Reshaping a nanobody against a molybdopterin synthase subunit

The target, a bacterial molybdopterin synthase sulfur carrier subunit: MTTHGGMLTVRLVLFAQYRELLGDRERSVEVSEGTTPRALLARLSAGNSRLEALQAVVRFLVNSEFVSGEEPLQEGDELAFVPPVAGG

The starting binder, a nanobody of 117 residues: QVQLVESGGGLVQAGDSLRLSCAASGRSLSNFLMGWFRQAPGKERERVASINWSRGRTDYADSVKGRFTISRDNAKRTLYLQMNTLKPEDTAVYYCAAMSILHGDYWGQGTQVTVSS

Predicted complex (target, then binder):
């Protein structure tokens, strides 16, 4: 799917450590076409050692579905970063 | 808000087919994972099948793979569950659900499916 201008708006929903470290419960984020959940997390984590550490163990939800984090986001997607819980 | 109304349940014989429908009203479903869940007496509610509304990607519980098919009609805002080769162990109340990270989860009232041997 292609949007006009090559930019997409994604709704980022923040729980647990992500909400604590990033300060918002949710925010709209502009990303370029082709941006994946993993790439967006890397962008948001830059310069923060706690967020960078979480990248290795994170899971991704897109529109309530767990995904690998390697598929490009689409306009209007709801994205959440899910840190590990016991057993993860 | 999202309101969900299931229909199509009933009493059938083992080996029969049945099609459930779930009519959705209210807000857009584009950010929702839609699903069918079921609960047999004395058991926990379990996921049967799900479909990502916008992308169409589906997933199934092992117990129904190859027998059940989930689908949706975007224009009619309707979710379907085609149940083939029904077994007595498929007997349960079937619930339609709409799940969104941002907007929360919504549930129908359920429809009874009874499969006699």
């Amino acid at each position: 799917m292609t949007t006009h201008g090559g930019m997409l708006t994604v709704r980022l929903v923040l729980f647990a450590q992500y909400r604590e470290l990033l300060g918002d419960r949710e925010r709209s984020v502009e990303v370029s076409e082709g941006t994946t959940p993993r790439a967006l997390l890397a962008r948001l984590s830059a310069g923060n050692s706690r967020l960078e550490a979480l990248q290795a163990v994170v899971r991704f939800l897109v529109n309530s579905e767990f995904v690998s984090g390697e598929e490009p986001l689409q306009e209007g997607d709801e994205l959440a970063f899910v840190p590990p819980v016991a057993g993860g | 808000q999202v309101q969900l109304v299931e229909s199509g349940g009933g009493l059938v014989q083992a080996g029969d087919s049945l099609r459930l429908s779930c009519a959705a009203s209210g807000r857009s479903l584009s950010n929702f994972l839609m699903g069918w869940f079921r609960q047999a007496p004395g058991k926990e509610r379990e996921r049967v099948a799900s479909i990502n509304w916008s992308r169409g990607r589906t997933d199934y519980a092992d117990s129904v793979k190859g027998r059940f098919t989930i689908s949706r009609d975007n224009a009619k805002r309707t979710l379907y569950l085609q149940m083939n080769t029904l077994k007595p162990e498929d007997t349960a109340v079937y619930y339609c659900a709409a799940m969104s990270i941002l907007h929360g989860d919504y549930w129908g009232q359920g429809t009874q499916v009874t499969v006699s041997s």

The site combines strands and loops. The target's strands offer hydrophobic Val13, Leu61 and Ala80 along with acidic Glu78, while its loops supply polar Asn63 and Ser64 and acidic Glu65, Glu71 and Asp77. Numbering runs sequentially along each chain, with no antibody scheme.

Nothing here is measured: all structures and effects on binding are computed. Each mutant is made from the best design so far, the incumbent, and compared with it. All replacements are in the nanobody.

1. Q: What happens on changing arginine 55 to isoleucine and arginine 57 to phenylalanine? In CDR2, Arg55 lies against target Gln74 and forms a salt bridge with Asp77, while Arg57 bridges to Glu65 and Glu71.

A: The predicted effect is negative, and the mutant cannot be placed reliably. Uncharged side chains cannot form salt bridges, which probably matters on this acidic patch.

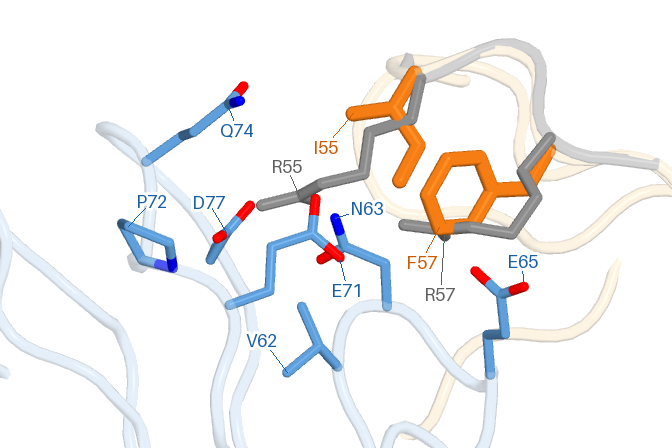
Arginine 55 to isoleucine and arginine 57 to phenylalanine, overlaid on the earlier pose near target Glu65, Glu71 and Asp77, with old side chains gray, new ones orange and target residues blue. The close-ups each come from a single predicted structure, whose polar contacts are dashed; the text follows the consensus of the predictions, so the two can differ.

2. Q: What about asparagine 31 to glutamine with arginine 55 to leucine? Asn31, in CDR1, hydrogen-bonds to the target's Gly76 backbone and touches Glu78; Arg55 pairs with Asp77.

A: The modelled interaction gets weaker, and its geometry is uncertain. Losing the charge is again a plausible cause, though the longer amide may also fit poorly.

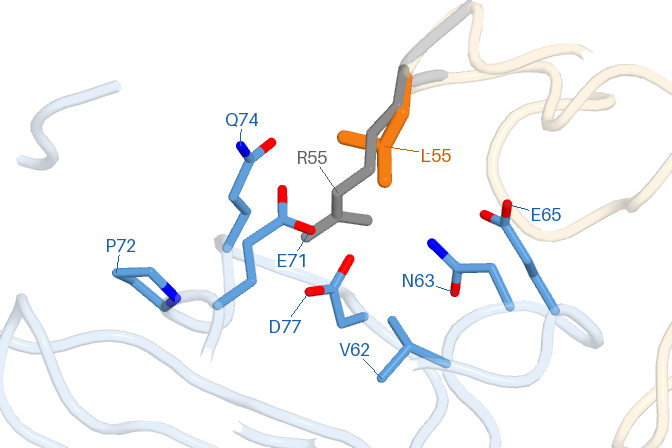
Arginine 55 to leucine, overlaid on the earlier pose near target Gln74 and Asp77.

3. Q: How does serine 30 to threonine fare with isoleucine 101 to alanine? Ser30 grazes target Asn63. Ile101, in CDR3, rests against target Val13, Phe15, Leu61 and Ala80, and both touches Ser64 and Glu78 and bonds to them through its backbone.

A: Predicted binding weakens, with no dependable pose. Alanine's methyl group probably leaves much of the hydrophobic patch uncovered.

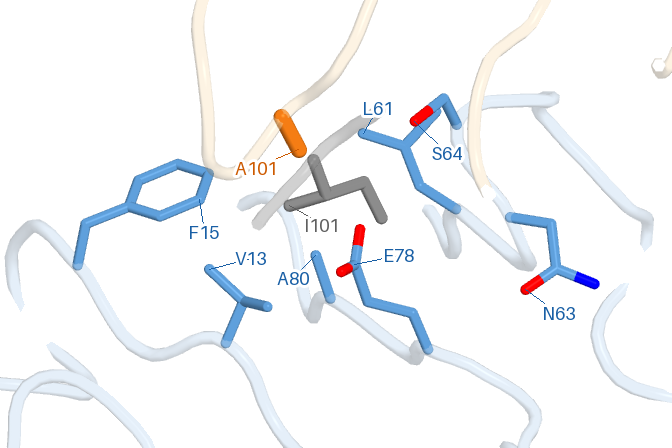
Isoleucine 101 to alanine, with target Val13, Phe15, Leu61 and Ala80.

4. Q: And serine 30 to glycine with arginine 57 to tyrosine? Ser30 only brushes target Asn63, whereas Arg57 pairs with Glu65 and Glu71.

A: This has a negative predicted effect and leaves the complex ill defined. Tyrosine can donate a hydrogen bond, but that is probably a poor substitute for a positive charge between carboxylates.

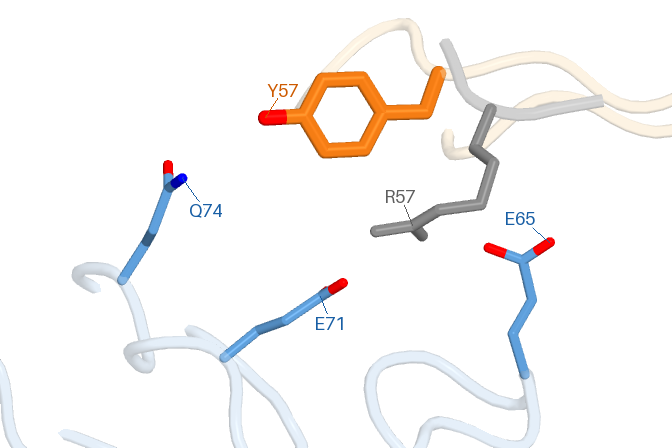
Arginine 57 to tyrosine, with target Glu65, Glu71 and Gln74.

5. Q: What follows from asparagine 31 to threonine and isoleucine 101 to leucine? Asn31 contacts target Gly76 and Glu78, and Ile101 covers the patch around Val13 and Leu61.

A: The modelled interaction gets stronger, and this mutant becomes the incumbent. Thr31 gives up the bond to target Gly76, but touches Asn63 and Glu78 and hydrogen-bonds to the latter. Leu101 trades target Phe15 for Leu79 and keeps its backbone bonds. Either new shape may fit more snugly; the credit cannot be divided.

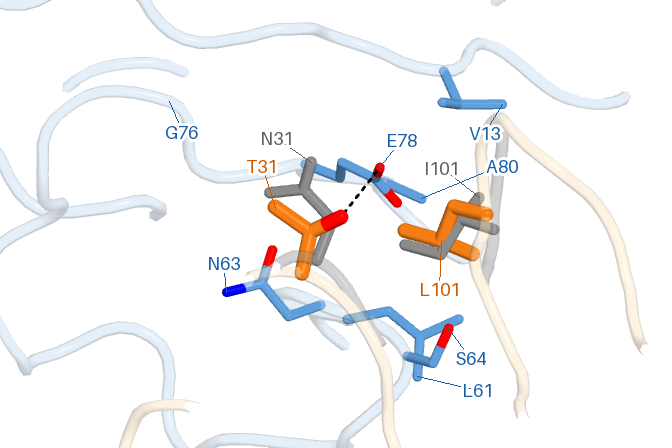
Isoleucine 101 to leucine and asparagine 31 to threonine, with target Val13, Leu61, Asn63 and Glu78.

6. Q: What comes of serine 54 to leucine and leucine 102 to aspartate? Ser54 scarcely reaches target Asn63. Leu102 lies against target Arg11, Val13, Glu26 and Glu78, its backbone bonding to Glu78.

A: The predicted effect is strongly negative, and no convincing arrangement emerges. Aspartate would bring a negative charge close to the target's glutamates while sacrificing hydrophobic contact.

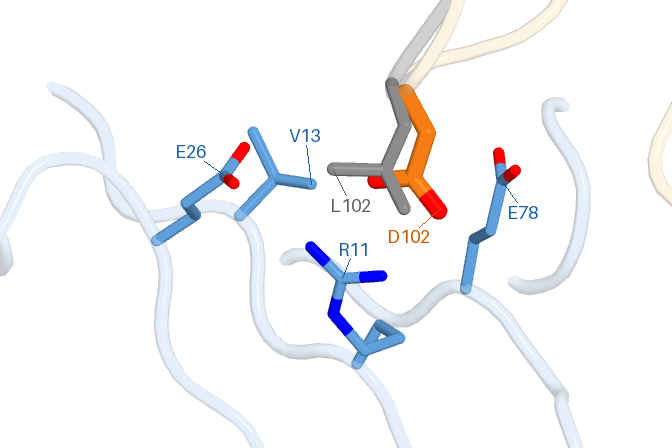
Leucine 102 to aspartate, overlaid on the earlier pose near target Arg11, Val13, Glu26 and Glu78.

7. Q: How about phenylalanine 32 to proline with leucine 101 to methionine? Phe32 has only marginal contact with target Asn63, while Leu101 covers Val13, Leu61, Leu79 and Ala80.

A: The modelled interaction gets much weaker, its pose unresolved. Proline may distort CDR1, or flexible methionine may fill the patch less well than branched leucine.

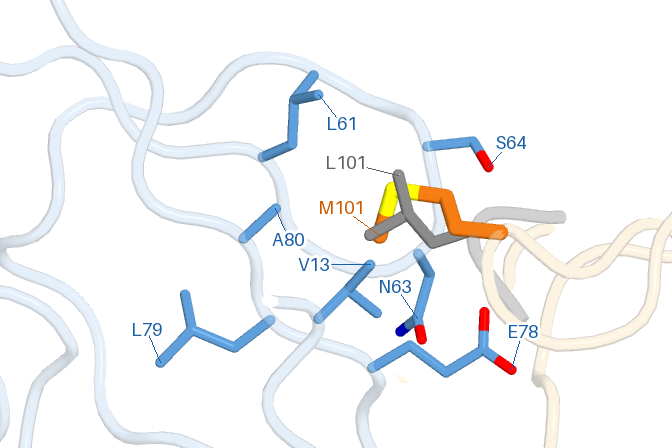
Leucine 101 to methionine, with target Val13, Leu61, Leu79 and Ala80.

8. Q: What if leucine 101 to asparagine accompanies leucine 102 to isoleucine? Both leucines touch target Val13 and Glu78.

A: Predicted binding falls sharply, and the placement is unreliable. Asparagine is near leucine in size, but its polar amide probably suits the hydrophobic patch poorly. Isoleucine's earlier branching could add to the cost.

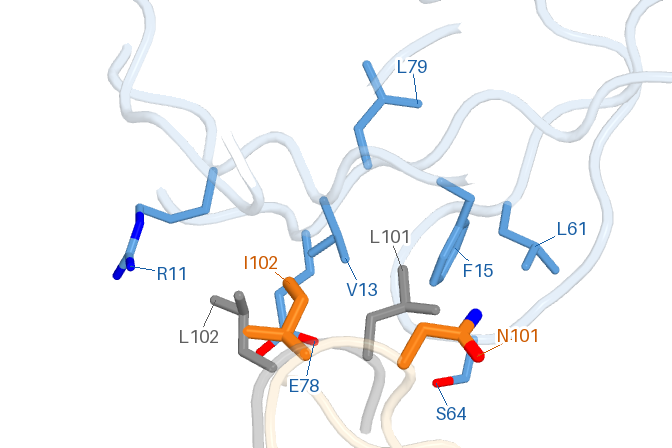
Leucine 101 to asparagine and leucine 102 to isoleucine, overlaid on the earlier pose near target Val13, Leu61 and Glu78.

9. Q: Where do threonine 31 to arginine and arginine 57 to lysine lead? Thr31 touches target Asn63 and bonds to Glu78; Arg57 bridges Glu65 and Glu71.

A: To a large negative predicted effect, without a trustworthy pose. Arginine may be too long for position 31. Lysine keeps the charge at 57 but lacks the broad guanidinium group that may help engage both glutamates.

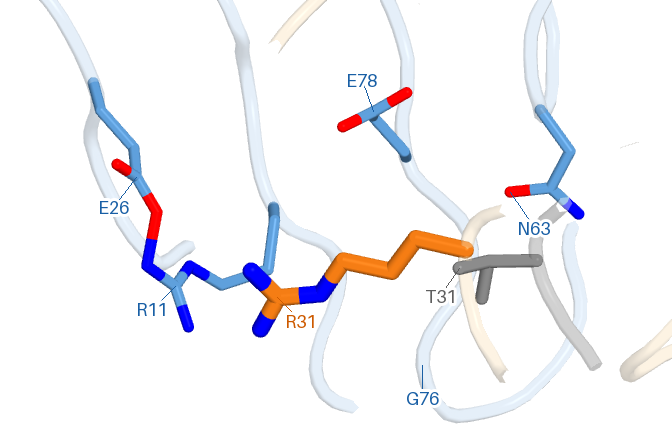
Threonine 31 to arginine, with target Asn63, Gly76 and Glu78.

10. Q: What results from serine 100 to aspartate and leucine 101 to isoleucine? Ser100 hydrogen-bonds to target Glu78, and Leu101 sits on the hydrophobic patch.

A: The modelled interaction is far weaker, and the docking doubtful. Isoleucine made good contacts in the starting design, so suspicion falls mainly on aspartate, which would likely repel target Glu78.

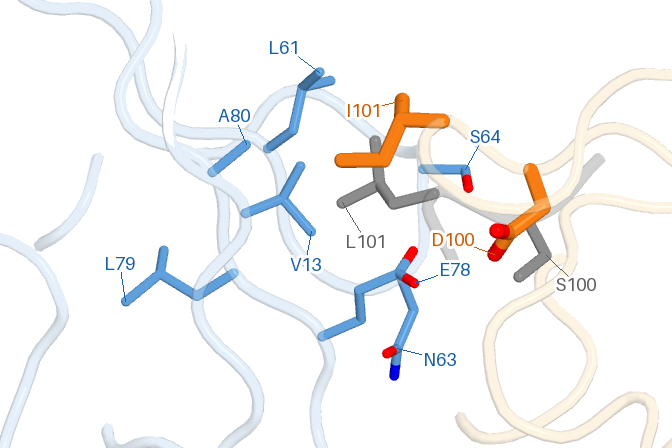
Leucine 101 to isoleucine and serine 100 to aspartate, with target Leu61, Ser64 and Glu78.

11. Q: How does the nanobody take leucine 33 to arginine with arginine 57 to phenylalanine? Leu33, in CDR1, leans on target Ser64, and Arg57 pairs with Glu65 and Glu71.

A: The predicted effect is heavily negative, with no settled binding mode. A new charge at 33 apparently cannot make up for the one removed at 57, and it may crowd the target's loop.

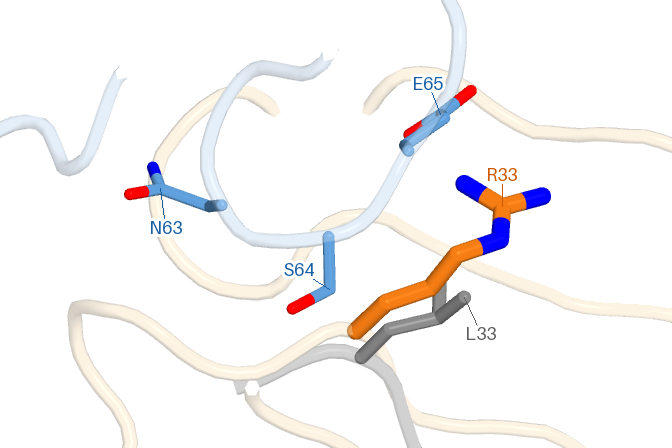
Leucine 33 to arginine, with target Asn63, Ser64 and Glu65.

12. Q: What about asparagine 52 to phenylalanine plus leucine 101 to glycine? Asn52, in CDR2, hydrogen-bonds to target Glu65, while Leu101 contacts Val13, Leu61 and their neighbours.

A: Modelled binding weakens greatly, and the position is unclear. Phenylalanine's ring cannot supply that hydrogen bond, and glycine has no side chain to cover the patch, so both probably contribute.

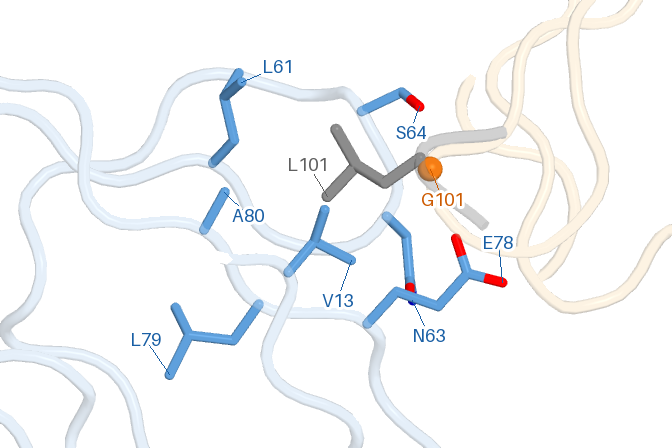
Leucine 101 to glycine, overlaid on the earlier pose near target Val13, Leu61 and Ala80.

13. Q: What do threonine 31 to tryptophan and leucine 102 to phenylalanine do? Both original residues touch target Glu78, with Thr31 also meeting Asn63 and Leu102 meeting Arg11, Val13 and Glu26.

A: They make the modelled interaction much weaker and the orientation uncertain. Either ring may be too bulky for the space around target Glu78.

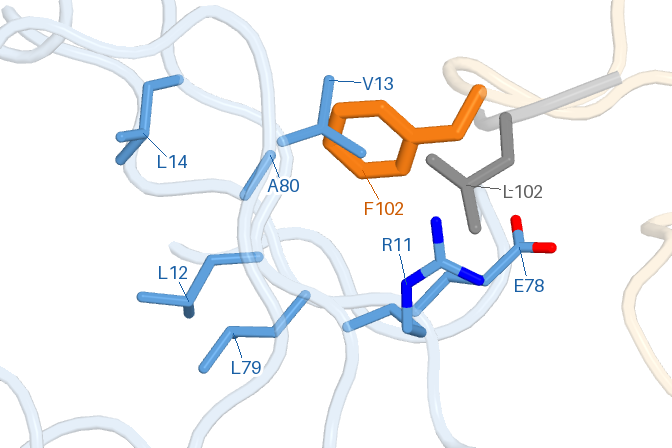
Leucine 102 to phenylalanine, overlaid on the earlier pose near target Arg11, Val13 and Glu78.

14. Q: And phenylalanine 32 to tyrosine with arginine 57 to isoleucine? Phe32 skims target Asn63; Arg57 forms salt bridges with Glu65 and Glu71.

A: The predicted effect is sharply negative, and no credible pose is found. Tyrosine adds only a hydroxyl, making the lost salt bridges the likelier explanation.

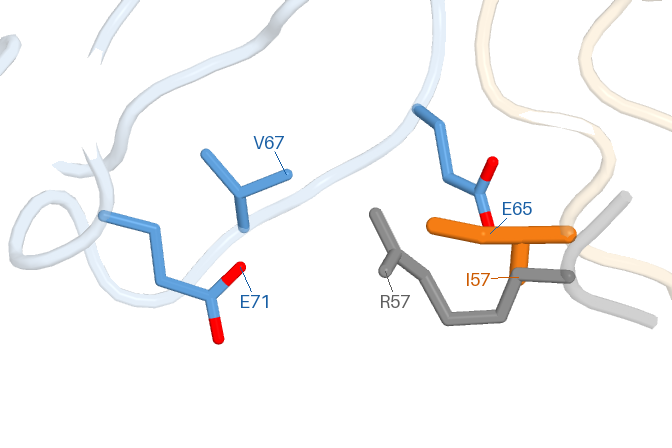
Arginine 57 to isoleucine, with target Glu65, Val67 and Glu71.

15. Q: What happens with leucine 33 to valine and arginine 55 to isoleucine? Leu33 touches target Ser64, and Arg55 meets Gln74 and Asp77.

A: Predicted binding drops steeply, leaving the arrangement in doubt. Removing the partner of target Asp77 is again a likely cost, and it obscures whatever valine does.

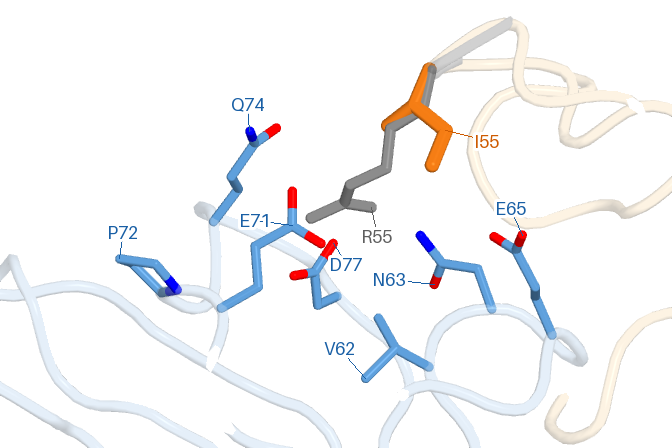
Arginine 55 to isoleucine, overlaid on the earlier pose near target Gln74 and Asp77.

16. Q: How do threonine 31 to serine and leucine 33 to phenylalanine fare? Thr31 contacts target Asn63 and Glu78, and Leu33 contacts Ser64.

A: The modelled interaction gets far weaker, with no firm placement. Serine keeps the hydroxyl but loses a methyl group that may help it fit, while phenylalanine may crowd the target's loop.

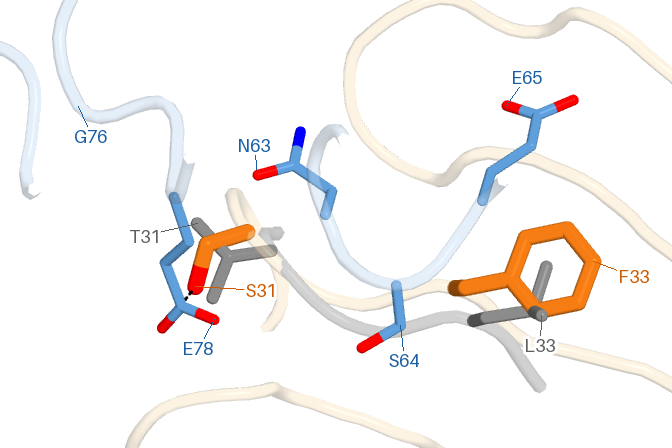
Threonine 31 to serine and leucine 33 to phenylalanine, with target Asn63, Ser64 and Glu78.

17. Q: What follows from leucine 33 to threonine and methionine 99 to phenylalanine? Leu33 rests on target Ser64, to which Met99, in CDR3, bonds through its backbone.

A: The predicted effect is strongly positive, making this the incumbent. Thr33 still touches target Ser64 and now hydrogen-bonds to the Asn63 backbone through both its side chain and its own backbone. The nanobody's Asn52 also settles against target Glu65. A small polar residue at 33 plausibly lets the loops draw closer. Phe99 keeps the backbone bond, and the contacts do not show what its ring contributes.

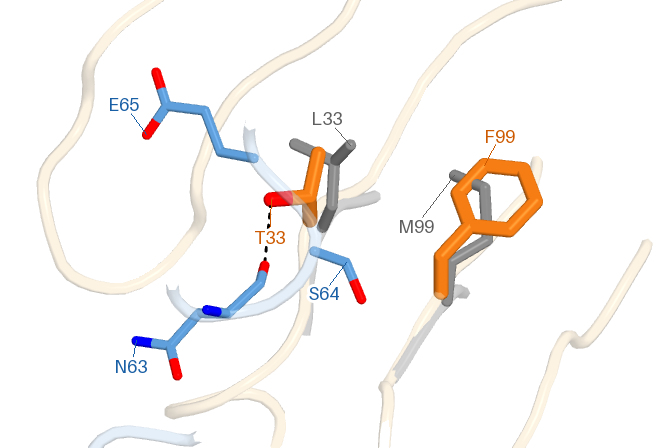
Leucine 33 to threonine and methionine 99 to phenylalanine, with target Asn63, Ser64 and Glu65.

18. Q: What comes of arginine 57 to leucine with serine 100 to methionine? Arg57 pairs with target Glu65 and Glu71, and Ser100 bonds to Glu78.

A: Modelled binding becomes much weaker, and the pose is unreliable. Both replacements offer hydrophobic groups to carboxylates, probably leaving those charges poorly compensated.

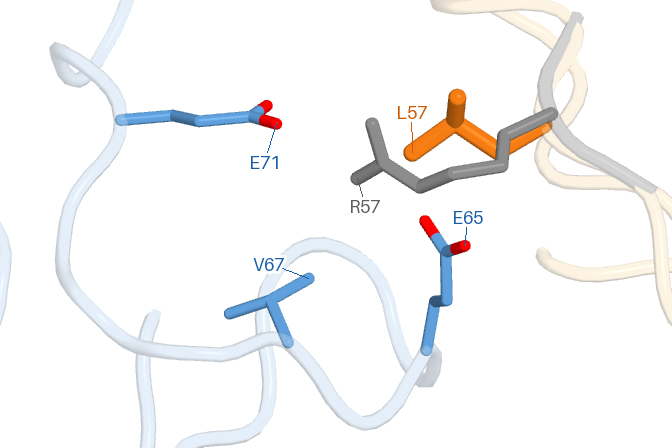
Arginine 57 to leucine, overlaid on the earlier pose near target Glu65, Val67 and Glu71.

19. Q: How about serine 30 to phenylalanine and threonine 31 to valine? Ser30 hardly meets target Asn63, while Thr31 touches Asn63 and hydrogen-bonds to Glu78.

A: The predicted effect is positive, and the mutant takes over as incumbent. Phe30 reaches target Gly76, and Val31 still touches Asn63 and Glu78, without the hydrogen bond. The nanobody's Ser100 and Leu101 also lose their bonds to target Glu78, but its His103 gains one, and its Ser54 bonds to target Asn63. The ring may add useful surface while valine preserves threonine's shape, though neither is tested alone.

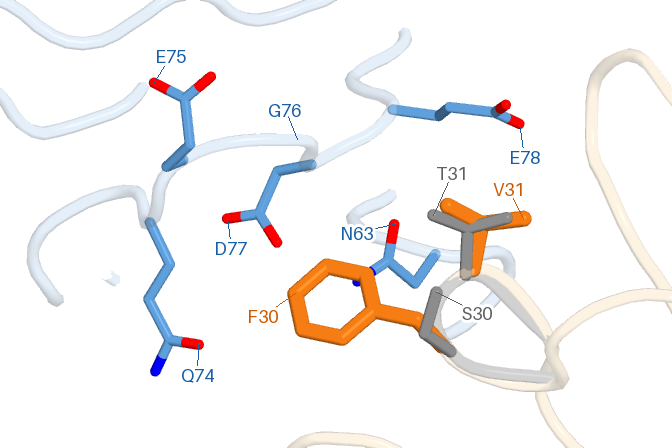
Threonine 31 to valine and serine 30 to phenylalanine, with target Asn63, Gly76 and Glu78.

The best design overall is this last incumbent: QVQLVESGGGLVQAGDSLRLSCAASGRSLFVFTMGWFRQAPGKERERVASINWSRGRTDYADSVKGRFTISRDNAKRTLYLQMNTLKPEDTAVYYCAAFSLLHGDYWGQGTQVTVSS

It carries Phe30, Val31, Thr33, Phe99 and Leu101. Its modelled interaction is far stronger than the starting design's, and its interface is predicted with confidence.

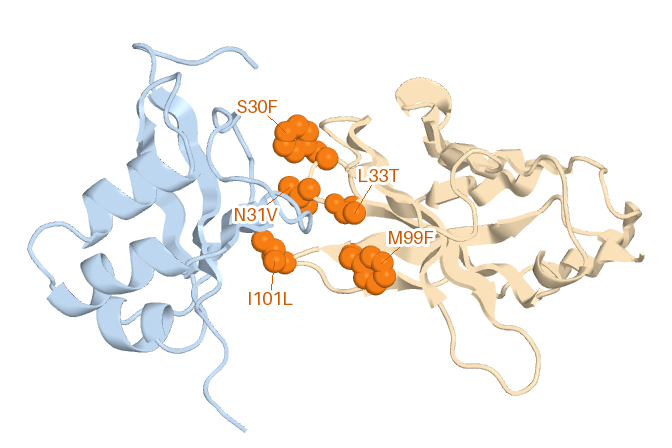
The final complex, with the target pale blue, the binder pale orange and side chains that differ from the start as orange spheres.

So what does this target want? Replacements always come in pairs here, so single-position preferences are inferences. In CDR2, the predictions favor arginines at 55 and 57 facing target Asp77, Glu65 and Glu71, supported by small hydrogen-bonding residues at 52 and 54. In CDR3, they favor leucines at 101 and 102 over the strand surface around target Val13, phenylalanine at 99 with its backbone bonded to target Ser64, and a polar partner for target Glu78, such as His103. In CDR1, they favor an aromatic ring at 30, compact, branched valine or threonine at 31, and threonine at 33 to bond with the target's Asn63 backbone.

The predictions argue against replacing either arginine, putting acidic residues near target Glu78, shrinking position 101 or making it polar, and adding bulk at 31, 33 or 102.